# Tuning a helical minibinder against an ABM domain

The target is a bacterial ABM domain-containing protein: MIYVIATIELEPGSREQFLAAFHALVPLVHAEQGCLEYGPAIDVATGLGPQLPLRSNVVTVMEKWESIEALKTHLIAPHMDEYRTKVSDIVLGMQLQVVEPA

The starting design is a 71-residue minibinder with three helices: QTPRERYERRRREYAPLFRETYRLGKAAGLSDKLVYKTLKWALIENPGVDDEEELREEFRAALARAVARAQ

Co-folded model of the target and the binder:
Amino acid sequence: MIYVIATIELEPGSREQFLAAFHALVPLVHAEQGCLEYGPAIDVATGLGPQLPLRSNVVTVMEKWESIEALKTHLIAPHMDEYRTKVSDIVLGMQLQVVEPA
Amino acid sequence: QTPRERYERRRREYAPLFRETYRLGKAAGLSDKLVYKTLKWALIENPGVDDEEELREEFRAALARAVARAQ
């Protein structure tokens, strides 16, 4: 079992458009073999000192997969290609962190 | 460094490779828009690839997939 945190940076003002496309993707990802959790998140203000400034043009994707193999299969799935086509004009960058329980 | 900053830096650093591969996509019959989107995504999704030859392979693989889908 692995945790995946994706950080997706978007064109300013495009986050609602991105989330609409992403919400349509989520049920398809949930149906994939080995998907345990998959969903978008946005920064929320808490007032806590350790919290860094909010990022208004970022979506964080919170994921849990049974295995690295399940994650790799997910990244090449046909519905991921459809998603990429829908959002290619508004995504400015992305990165993954892949971690396991210690 | 933010994902956008990393993408922008690498877009500048690998600009000759991007242009070289863009011309290959055009020669293969893909539209300007499709070639650009294909290479942009290949660069965005591979932020950990810092070797020019490895990145060239990623770009060419992405173009090959795009050509196959266009058929």
């Amino acid at each position: 079992m692995i945790y995946v945190i994706a950080t997706i940076e978007l064109e300013p003002g495009s986050r609602e458009q991105f989330l609409a496309a992403f919400h349509a993707l989520v049920p398809l990802v949930h149906a994939e073999q080995g998907c345990l959790e998959y969903g978008p998140a946005i920064d929320v203000a808490t007032g806590l000192g350790p919290q860094l400034p909010l990022r208004s043009n970022v979506v964080t994707v919170m994921e849990k997969w049974e295995s690295i193999e399940a994650l790799k299969t997910h990244l090449i799935a046909p519905h991921m290609d459809e998603y990429r086509t829908k959002v290619s004009d508004i995504v400015l960058g992305m990165q993954l962190q892949v971690v396991e329980p210690a | 460094q933010t994902p956008r900053e990393r993408y922008e830096r690498r877009r500048r650093e690998y600009a000759p490779l991007f242009r070289e591969t863009y011309r290959l996509g055009k020669a293969a019959g893909l539209s300007d828009k499709l070639v650009y989107k294909t290479l942009k995504w290949a660069l965005i999704e591979n932020p950990g690839v810092d070797d020019e030859e490895e990145l060239r392979e990623e770009f060419r693989a992405a173009l090959a997939r795009a050509v196959a889908r266009a058929q």

The site spans a helical stretch of the target, including Asp81, Arg84 and Ser88, and the neighbouring strands, including Glu9 and Leu92 to Gln95. The binder's first helix meets the strands. Its second lays Lys37, Lys40, Trp41, Ile44 and Glu45 across the region from target Arg84 to Met94, and its third reaches target Asp81 through Arg69.

All structures and binding changes here are computed, not measured, and reflect how a prediction model judges each variant's interface. Each variant is built on the best design so far, the incumbent, and compared with it.

## E45H

With E45H, predicted binding is weaker. Binder Glu45, on the second helix, lies against target Arg84 and forms a salt bridge with it. Histidine cannot supply that negative charge, which may explain the loss, but the variant has no reliable placement on the target to inspect.

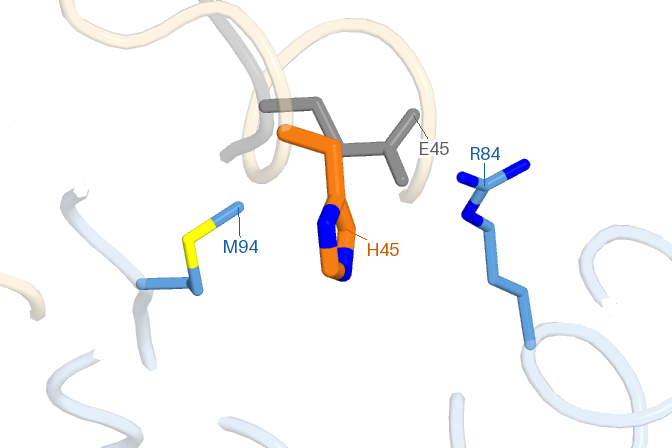
E45H beside target Arg84 and Met94, with the old side chain in gray, the new one in orange and target residues in blue. These views use one predicted model apiece and draw its polar contacts as dashes; the text follows the consensus of the predictions, so the two can differ.

## K37L

K37L ranks far higher and becomes the incumbent. On the second helix, Lys37 rests against target Ser88, whereas leucine meets Thr85, whose methyl group is a plausible nonpolar partner.

The first helix also adjusts. Binder Arg4 and Arg6 gain salt bridges to target Glu11 and Glu9, respectively, and Pro3 moves from target Gly93 and Met94 to Leu92, while Thr2 loses its hydrogen bond to Glu9. The gain may owe as much to this resettling as to the leucine itself.

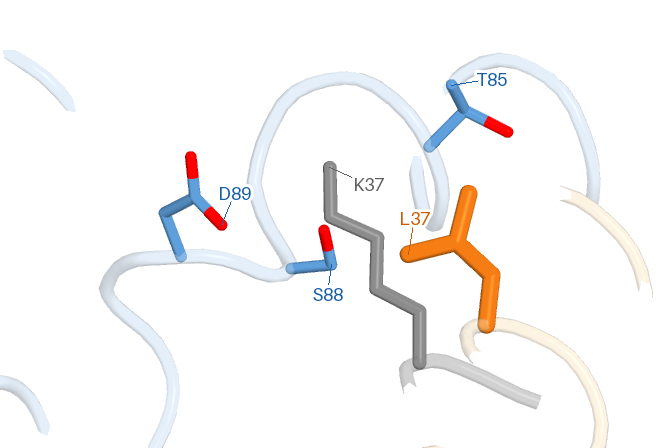
K37L with target Thr85, Ser88 and Asp89.

## Y7L/W41M

Y7L/W41M is predicted to bind better, and both mutations are carried forward. On the first helix, Tyr7 only grazes target Leu92, while leucine sits firmly against it. On the second, Met41 keeps the tryptophan's contacts with target Arg84, Ser88 and Val91, giving up Val87 and a hydrogen bond to the Arg84 backbone.

Binder Ile44 now reaches Leu92 too, and Leu37 shifts from target Thr85 to Ser88. Binder Arg69 leaves target Ile76 and Pro78 to lie against Asp81. Closer nonpolar packing around Leu92 is a reasonable explanation, though neither mutation can be credited separately.

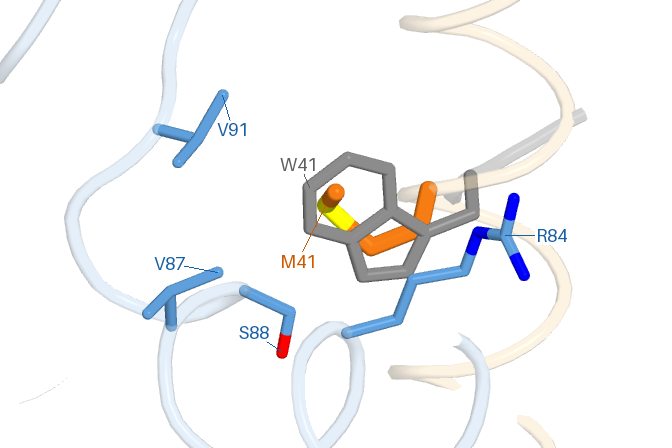
W41M with target Arg84, Val87, Ser88 and Val91.

## E45M/A61E

The E45M/A61E variant ranks lower. Methionine preserves the contacts Glu45 makes with target Arg84 and Met94, but not the salt bridge. Binder position 61, on the third helix, has no persistent target contact with either side chain. The missing charge at 45 is the likelier cause, although an indirect effect of Glu61 is possible.

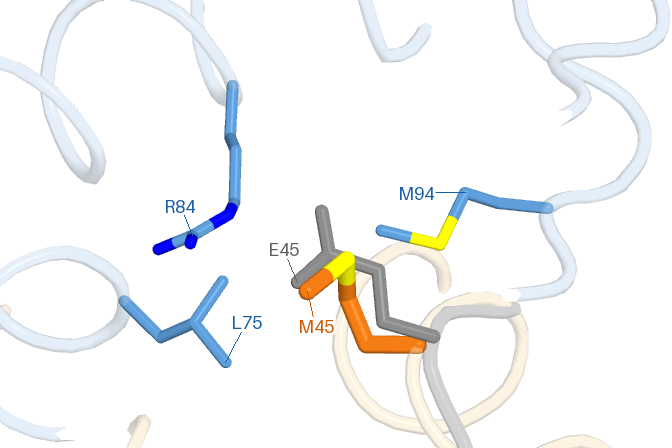
E45M with target Leu75, Arg84 and Met94.

## D50T/R69M

D50T/R69M leaves predicted binding about the same, so the incumbent stays. Binder position 50 is in a loop and has no lasting hold on the target before or after. Met69 gives up the arginine's salt bridge to target Asp81 but lies against both Asp81 and Glu82, which may compensate.

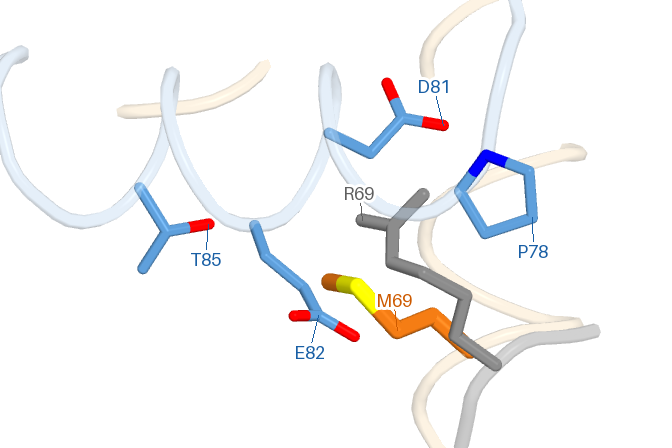
R69M with target Pro78, Asp81, Glu82 and Thr85.

## E45Q/P47D

Predicted binding is far weaker for E45Q/P47D. Glutamine has nearly the shape of Glu45 and still touches target Arg84 and Met94, yet it cannot form the salt bridge. Binder loop position 47 only brushes target Met94 and Gln95, as proline or aspartate. Removing the proline may loosen the loop, adding to the cost of the lost charge pair.

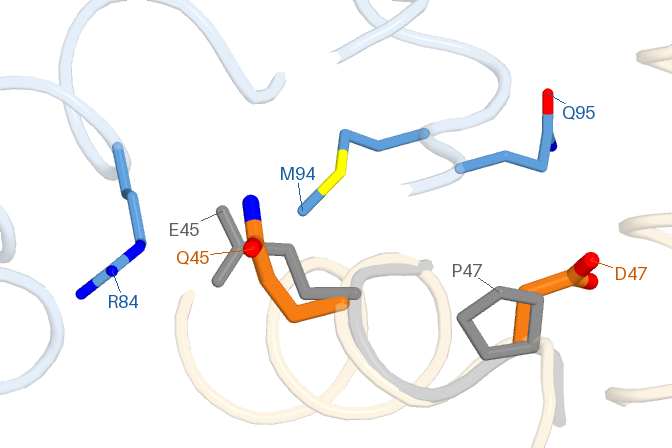
E45Q/P47D with target Arg84, Met94 and Gln95.

## L37Y/R65E

L37Y/R65E ranks far lower, and the model cannot place it with confidence. In the incumbent, Leu37 touches target Ser88, while Arg65 on the third helix lies against target Ile76 and forms a salt bridge with Asp81, despite the like charge of target Arg84 nearby. Glutamate would turn the attraction to Asp81 into repulsion, and tyrosine may be too bulky at 37. Either could be responsible.

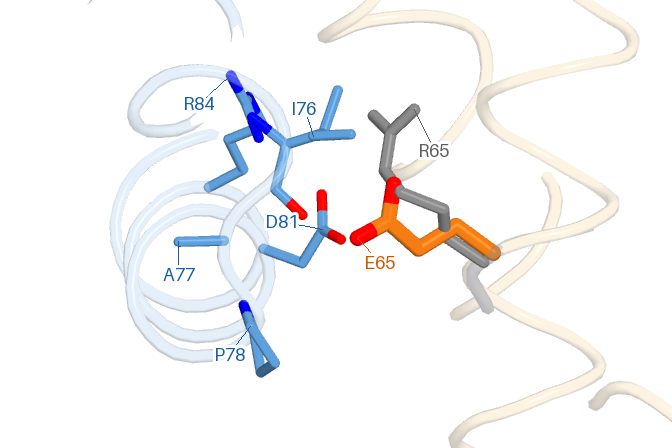
R65E laid onto the incumbent's pose, with target Ile76, Ala77, Pro78, Asp81 and Arg84.

## R69M

On its own, R69M makes no appreciable difference to the ranking and is not kept. Again the salt bridge to target Asp81 gives way to packing against Asp81 and Glu82. In this incumbent the charge at 69 appears dispensable, perhaps because binder Arg65 also pairs with Asp81.

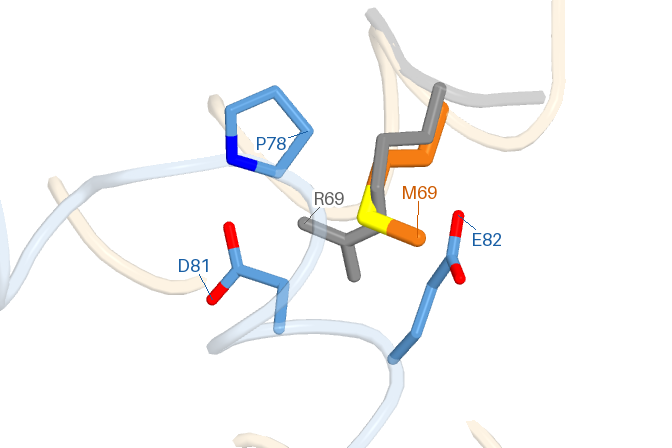
R69M with target Pro78, Asp81 and Glu82.

## L7H/R69H

L7H/R69H is predicted to bind worse. His7 makes only glancing contact with target Leu92, much as the original tyrosine does. His69 touches target Pro78 and Asp81 without a salt bridge, and binder Lys40 gains contact with target Ser88. Since methionine at 69 loses the same bridge harmlessly in this background, suspicion falls on the poorer packing at 7, though this pair does not isolate it.

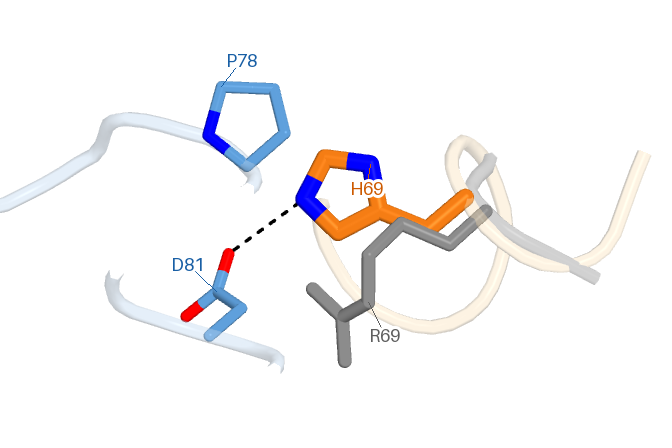
R69H with target Pro78 and Asp81.

## L37K

The reversion L37K makes predicted binding far weaker. Leu37 rests on target Ser88, while the lysine variant has no dependable bound arrangement. The direction agrees with the earlier gain from K37L, but there are no new contacts to show why lysine fares poorly in this sequence.

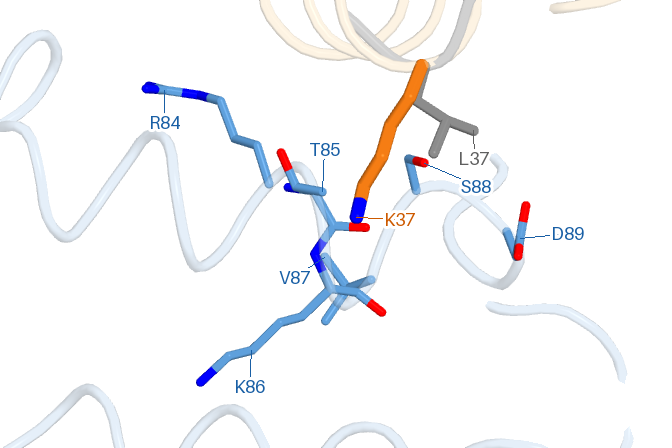
L37K laid onto the incumbent's pose, with target residues Arg84 through Asp89.

## E45Q/P47N

E45Q/P47N ranks below the incumbent. Gln45 again touches target Arg84 and Met94 without the salt bridge, and Asn47, like proline, merely skims Met94 and Gln95. Binder Leu37 gains a backbone hydrogen bond to target Ser88, Met41 reaches Val87 and Ile44 reaches Met94, evidently without making up the deficit. The drop is smaller than with E45Q/P47D, suggesting that alongside Gln45 the loop accepts a neutral amide better than an acid.

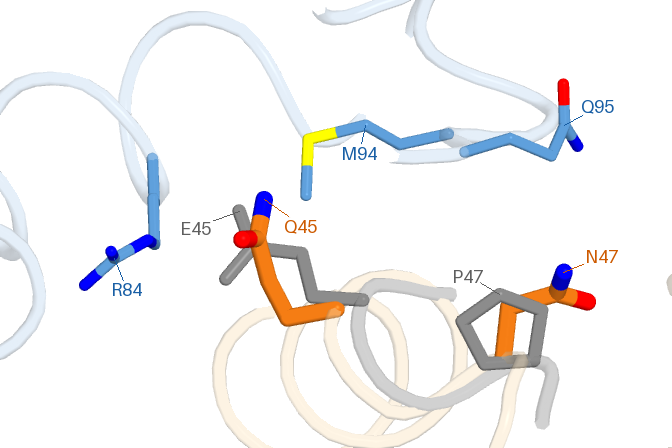
E45Q/P47N with target Arg84, Met94 and Gln95.

## M41W/E45L

For M41W/E45L, predicted binding is weaker. Tryptophan recovers its contact with target Val87 and its hydrogen bond to the Arg84 backbone, while Leu45 keeps the packing against Arg84 and Met94 but loses the salt bridge.

Elsewhere, binder Ile44 lets go of target Leu92, Arg65 loses its bridge to Asp81 and moves away from Arg84, and Arg69 returns to Ile76 and Pro78. Several of these shifts reverse those seen with Y7L/W41M, hinting that bulk at 41 changes how the helices sit. Its cost cannot be separated from that of losing Glu45.

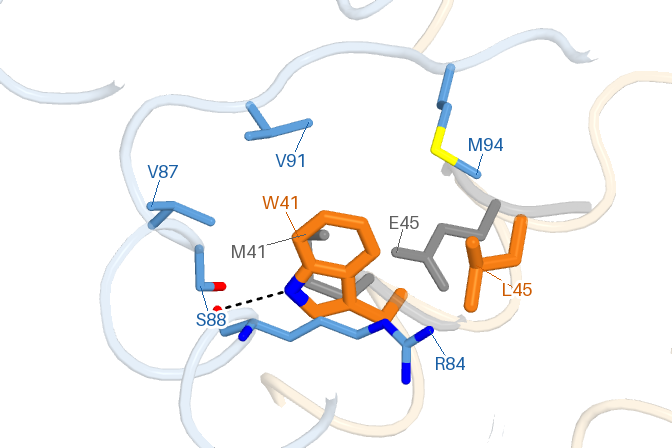
M41W/E45L with target Arg84, Val87, Ser88, Val91 and Met94.

## A27R/L37K

A27R/L37K ranks higher and takes over as the incumbent. Lys37 keeps the contact with target Ser88 and adds a salt bridge to Asp89, while binder Arg69 gains contact with target Pro78. Position 27, on the first helix, makes no sustained contact with the target as alanine or arginine.

Because L37K alone ranks far lower in the same background, Arg27 is what distinguishes the two outcomes. It might act through the binder's fold or through overall charge, since the site is rich in acidic residues, but the contacts do not explain it.

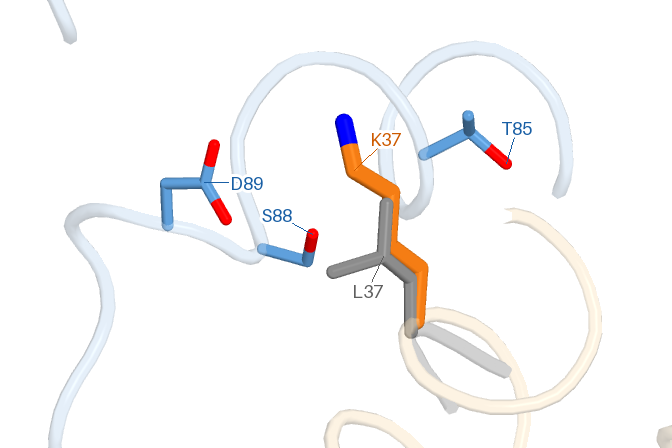
L37K with target Thr85, Ser88 and Asp89.

## Y36R/R69M

Y36R/R69M is predicted to bind worse than the new incumbent. Position 36, on the second helix, has no stable target contact with either residue. Arg69 now lies against target Pro78 and Asp81, and methionine exchanges Pro78 for Glu82. Binder Lys40 and Ile44 gain contacts with target Ser88 and Met94, respectively. The change at 69 is the more direct suspect.

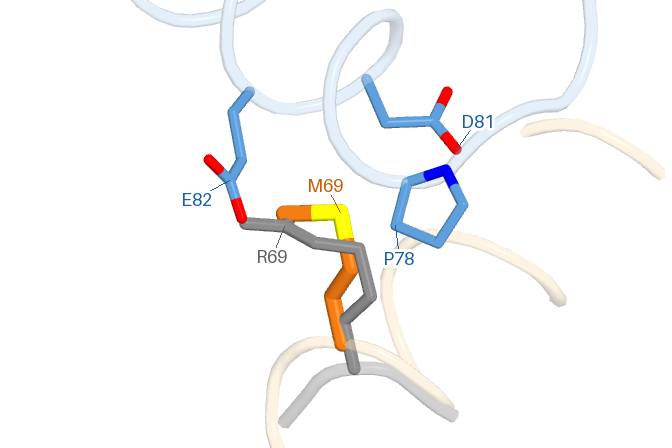
R69M with target Pro78, Asp81 and Glu82.

## Y36R

Y36R alone ranks level with the incumbent and is not adopted. Neither side chain engages the target consistently, and the added contact between binder Lys40 and target Ser88 brings no evident benefit. This points to R69M in the preceding loss, and shows that extra positive charge does not help just anywhere.

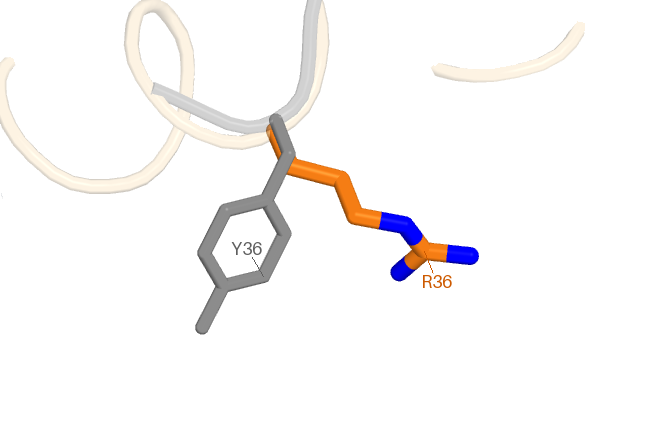
Y36R, with no target residue close enough to be drawn.

## L34I

With L34I, predicted binding is far weaker. Leu34, on the second helix, only just reaches target Thr85. Isoleucine loses that contact, while binder Arg69 gains a hydrogen bond to the target Pro78 backbone. These small changes hardly account for so large a drop. Isoleucine branches closer to the backbone and may disturb the helix or its packing within the binder.

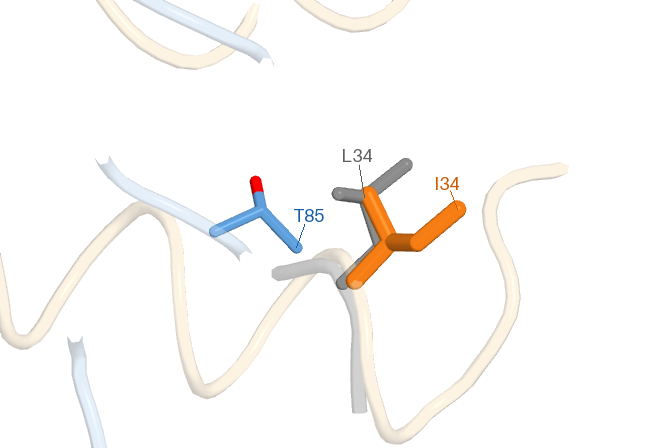
L34I beside target Thr85.

## M41W/I44H

M41W/I44H ranks far lower and yields no trustworthy complex. In the incumbent, Met41 covers target Arg84, Ser88 and Val91, and Ile44 covers Val91, Leu92 and Gly93. Tryptophan can be accommodated at 41 in earlier designs, so a polar histidine on this nonpolar patch is the more obvious problem, though the two rings may also crowd each other.

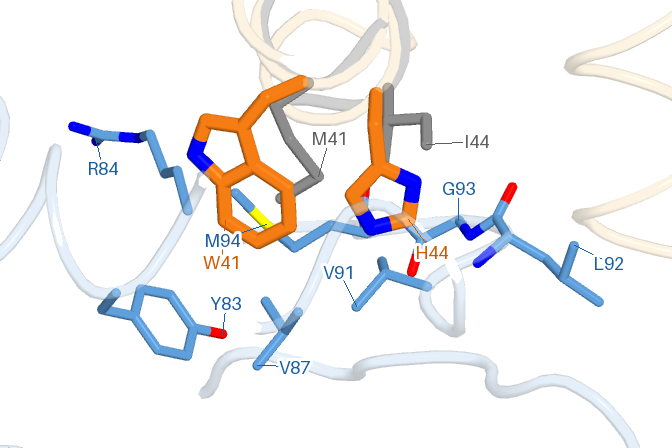
M41W/I44H laid onto the incumbent's pose, with target Tyr83, Arg84, Val87 and Val91 through Met94.

## R69M

In this background, R69M is predicted to bind far worse, with no convincing docked position. Removing Arg69 takes away a side chain that lies against target Pro78 and Asp81. The same mutation is neutral before A27R/L37K, so its cost depends on the rest of the sequence. The contacts do not reveal why the loss is milder when Y36R accompanies it.

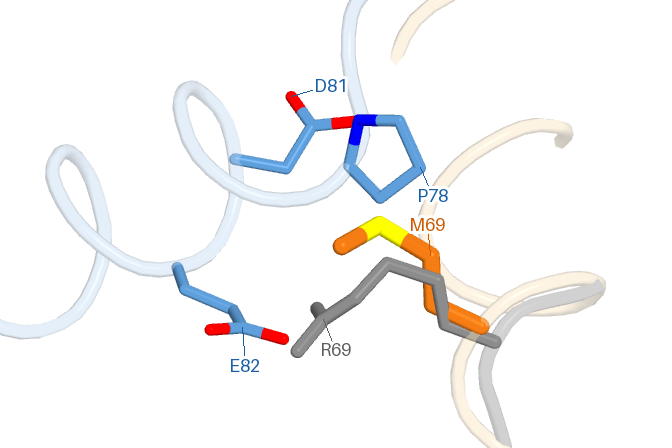
R69M laid onto the incumbent's pose, with target Pro78, Asp81 and Glu82.

## The final design

The best design comes from the A27R/L37K step: QTPRERLERRRREYAPLFRETYRLGKRAGLSDKLVYKTLKMALIENPGVDDEEELREEFRAALARAVARAQ

It differs from the start by Y7L/A27R/W41M, with position 37 back at lysine after a spell as leucine. It ranks far higher than the starting design, and its interface is predicted with confidence.

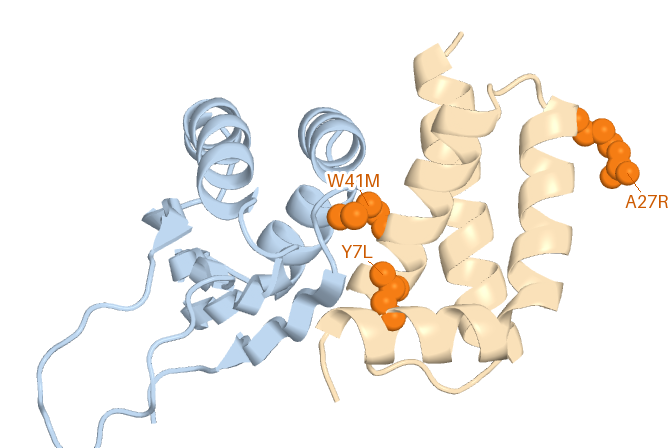
The final complex, with the target in pale blue, the binder in pale orange and side chains that differ from the start as orange spheres.

## What this target wants from a binder

The predictions favor a nonpolar centre of aliphatic side chains. Binder Leu7, supported by Pro3, covers target Leu92, Ile44 spans Val91 to Gly93, and Met41 fits among Arg84, Ser88 and Val91. Variants that introduce rings at 7, 41 or 44 rank lower, although each carries a second mutation.

Around that centre, they favor complementary charges. The most consistent case is binder Glu45 against target Arg84, since every variant that replaces it ranks lower, even when packing survives. Binder Arg4, Arg6, Lys37 and Arg65 pair with target Glu11, Glu9, Asp89 and Asp81, respectively, and Lys40 hydrogen bonds to the Ser88 backbone. The first-helix arginines and Lys40 are supported by modelled contacts alone.

Some preferences depend on context. Lys37 outranks leucine only when Arg27 comes with it, and that design also needs Arg69 beside target Pro78 and Asp81 for its predicted binding. The predictions argue against isoleucine in place of Leu34 and, less directly, against acids at binder positions 47 and 65. A mutation that is neutral or costly in one sequence is worth reassessing whenever the rest of the binder changes.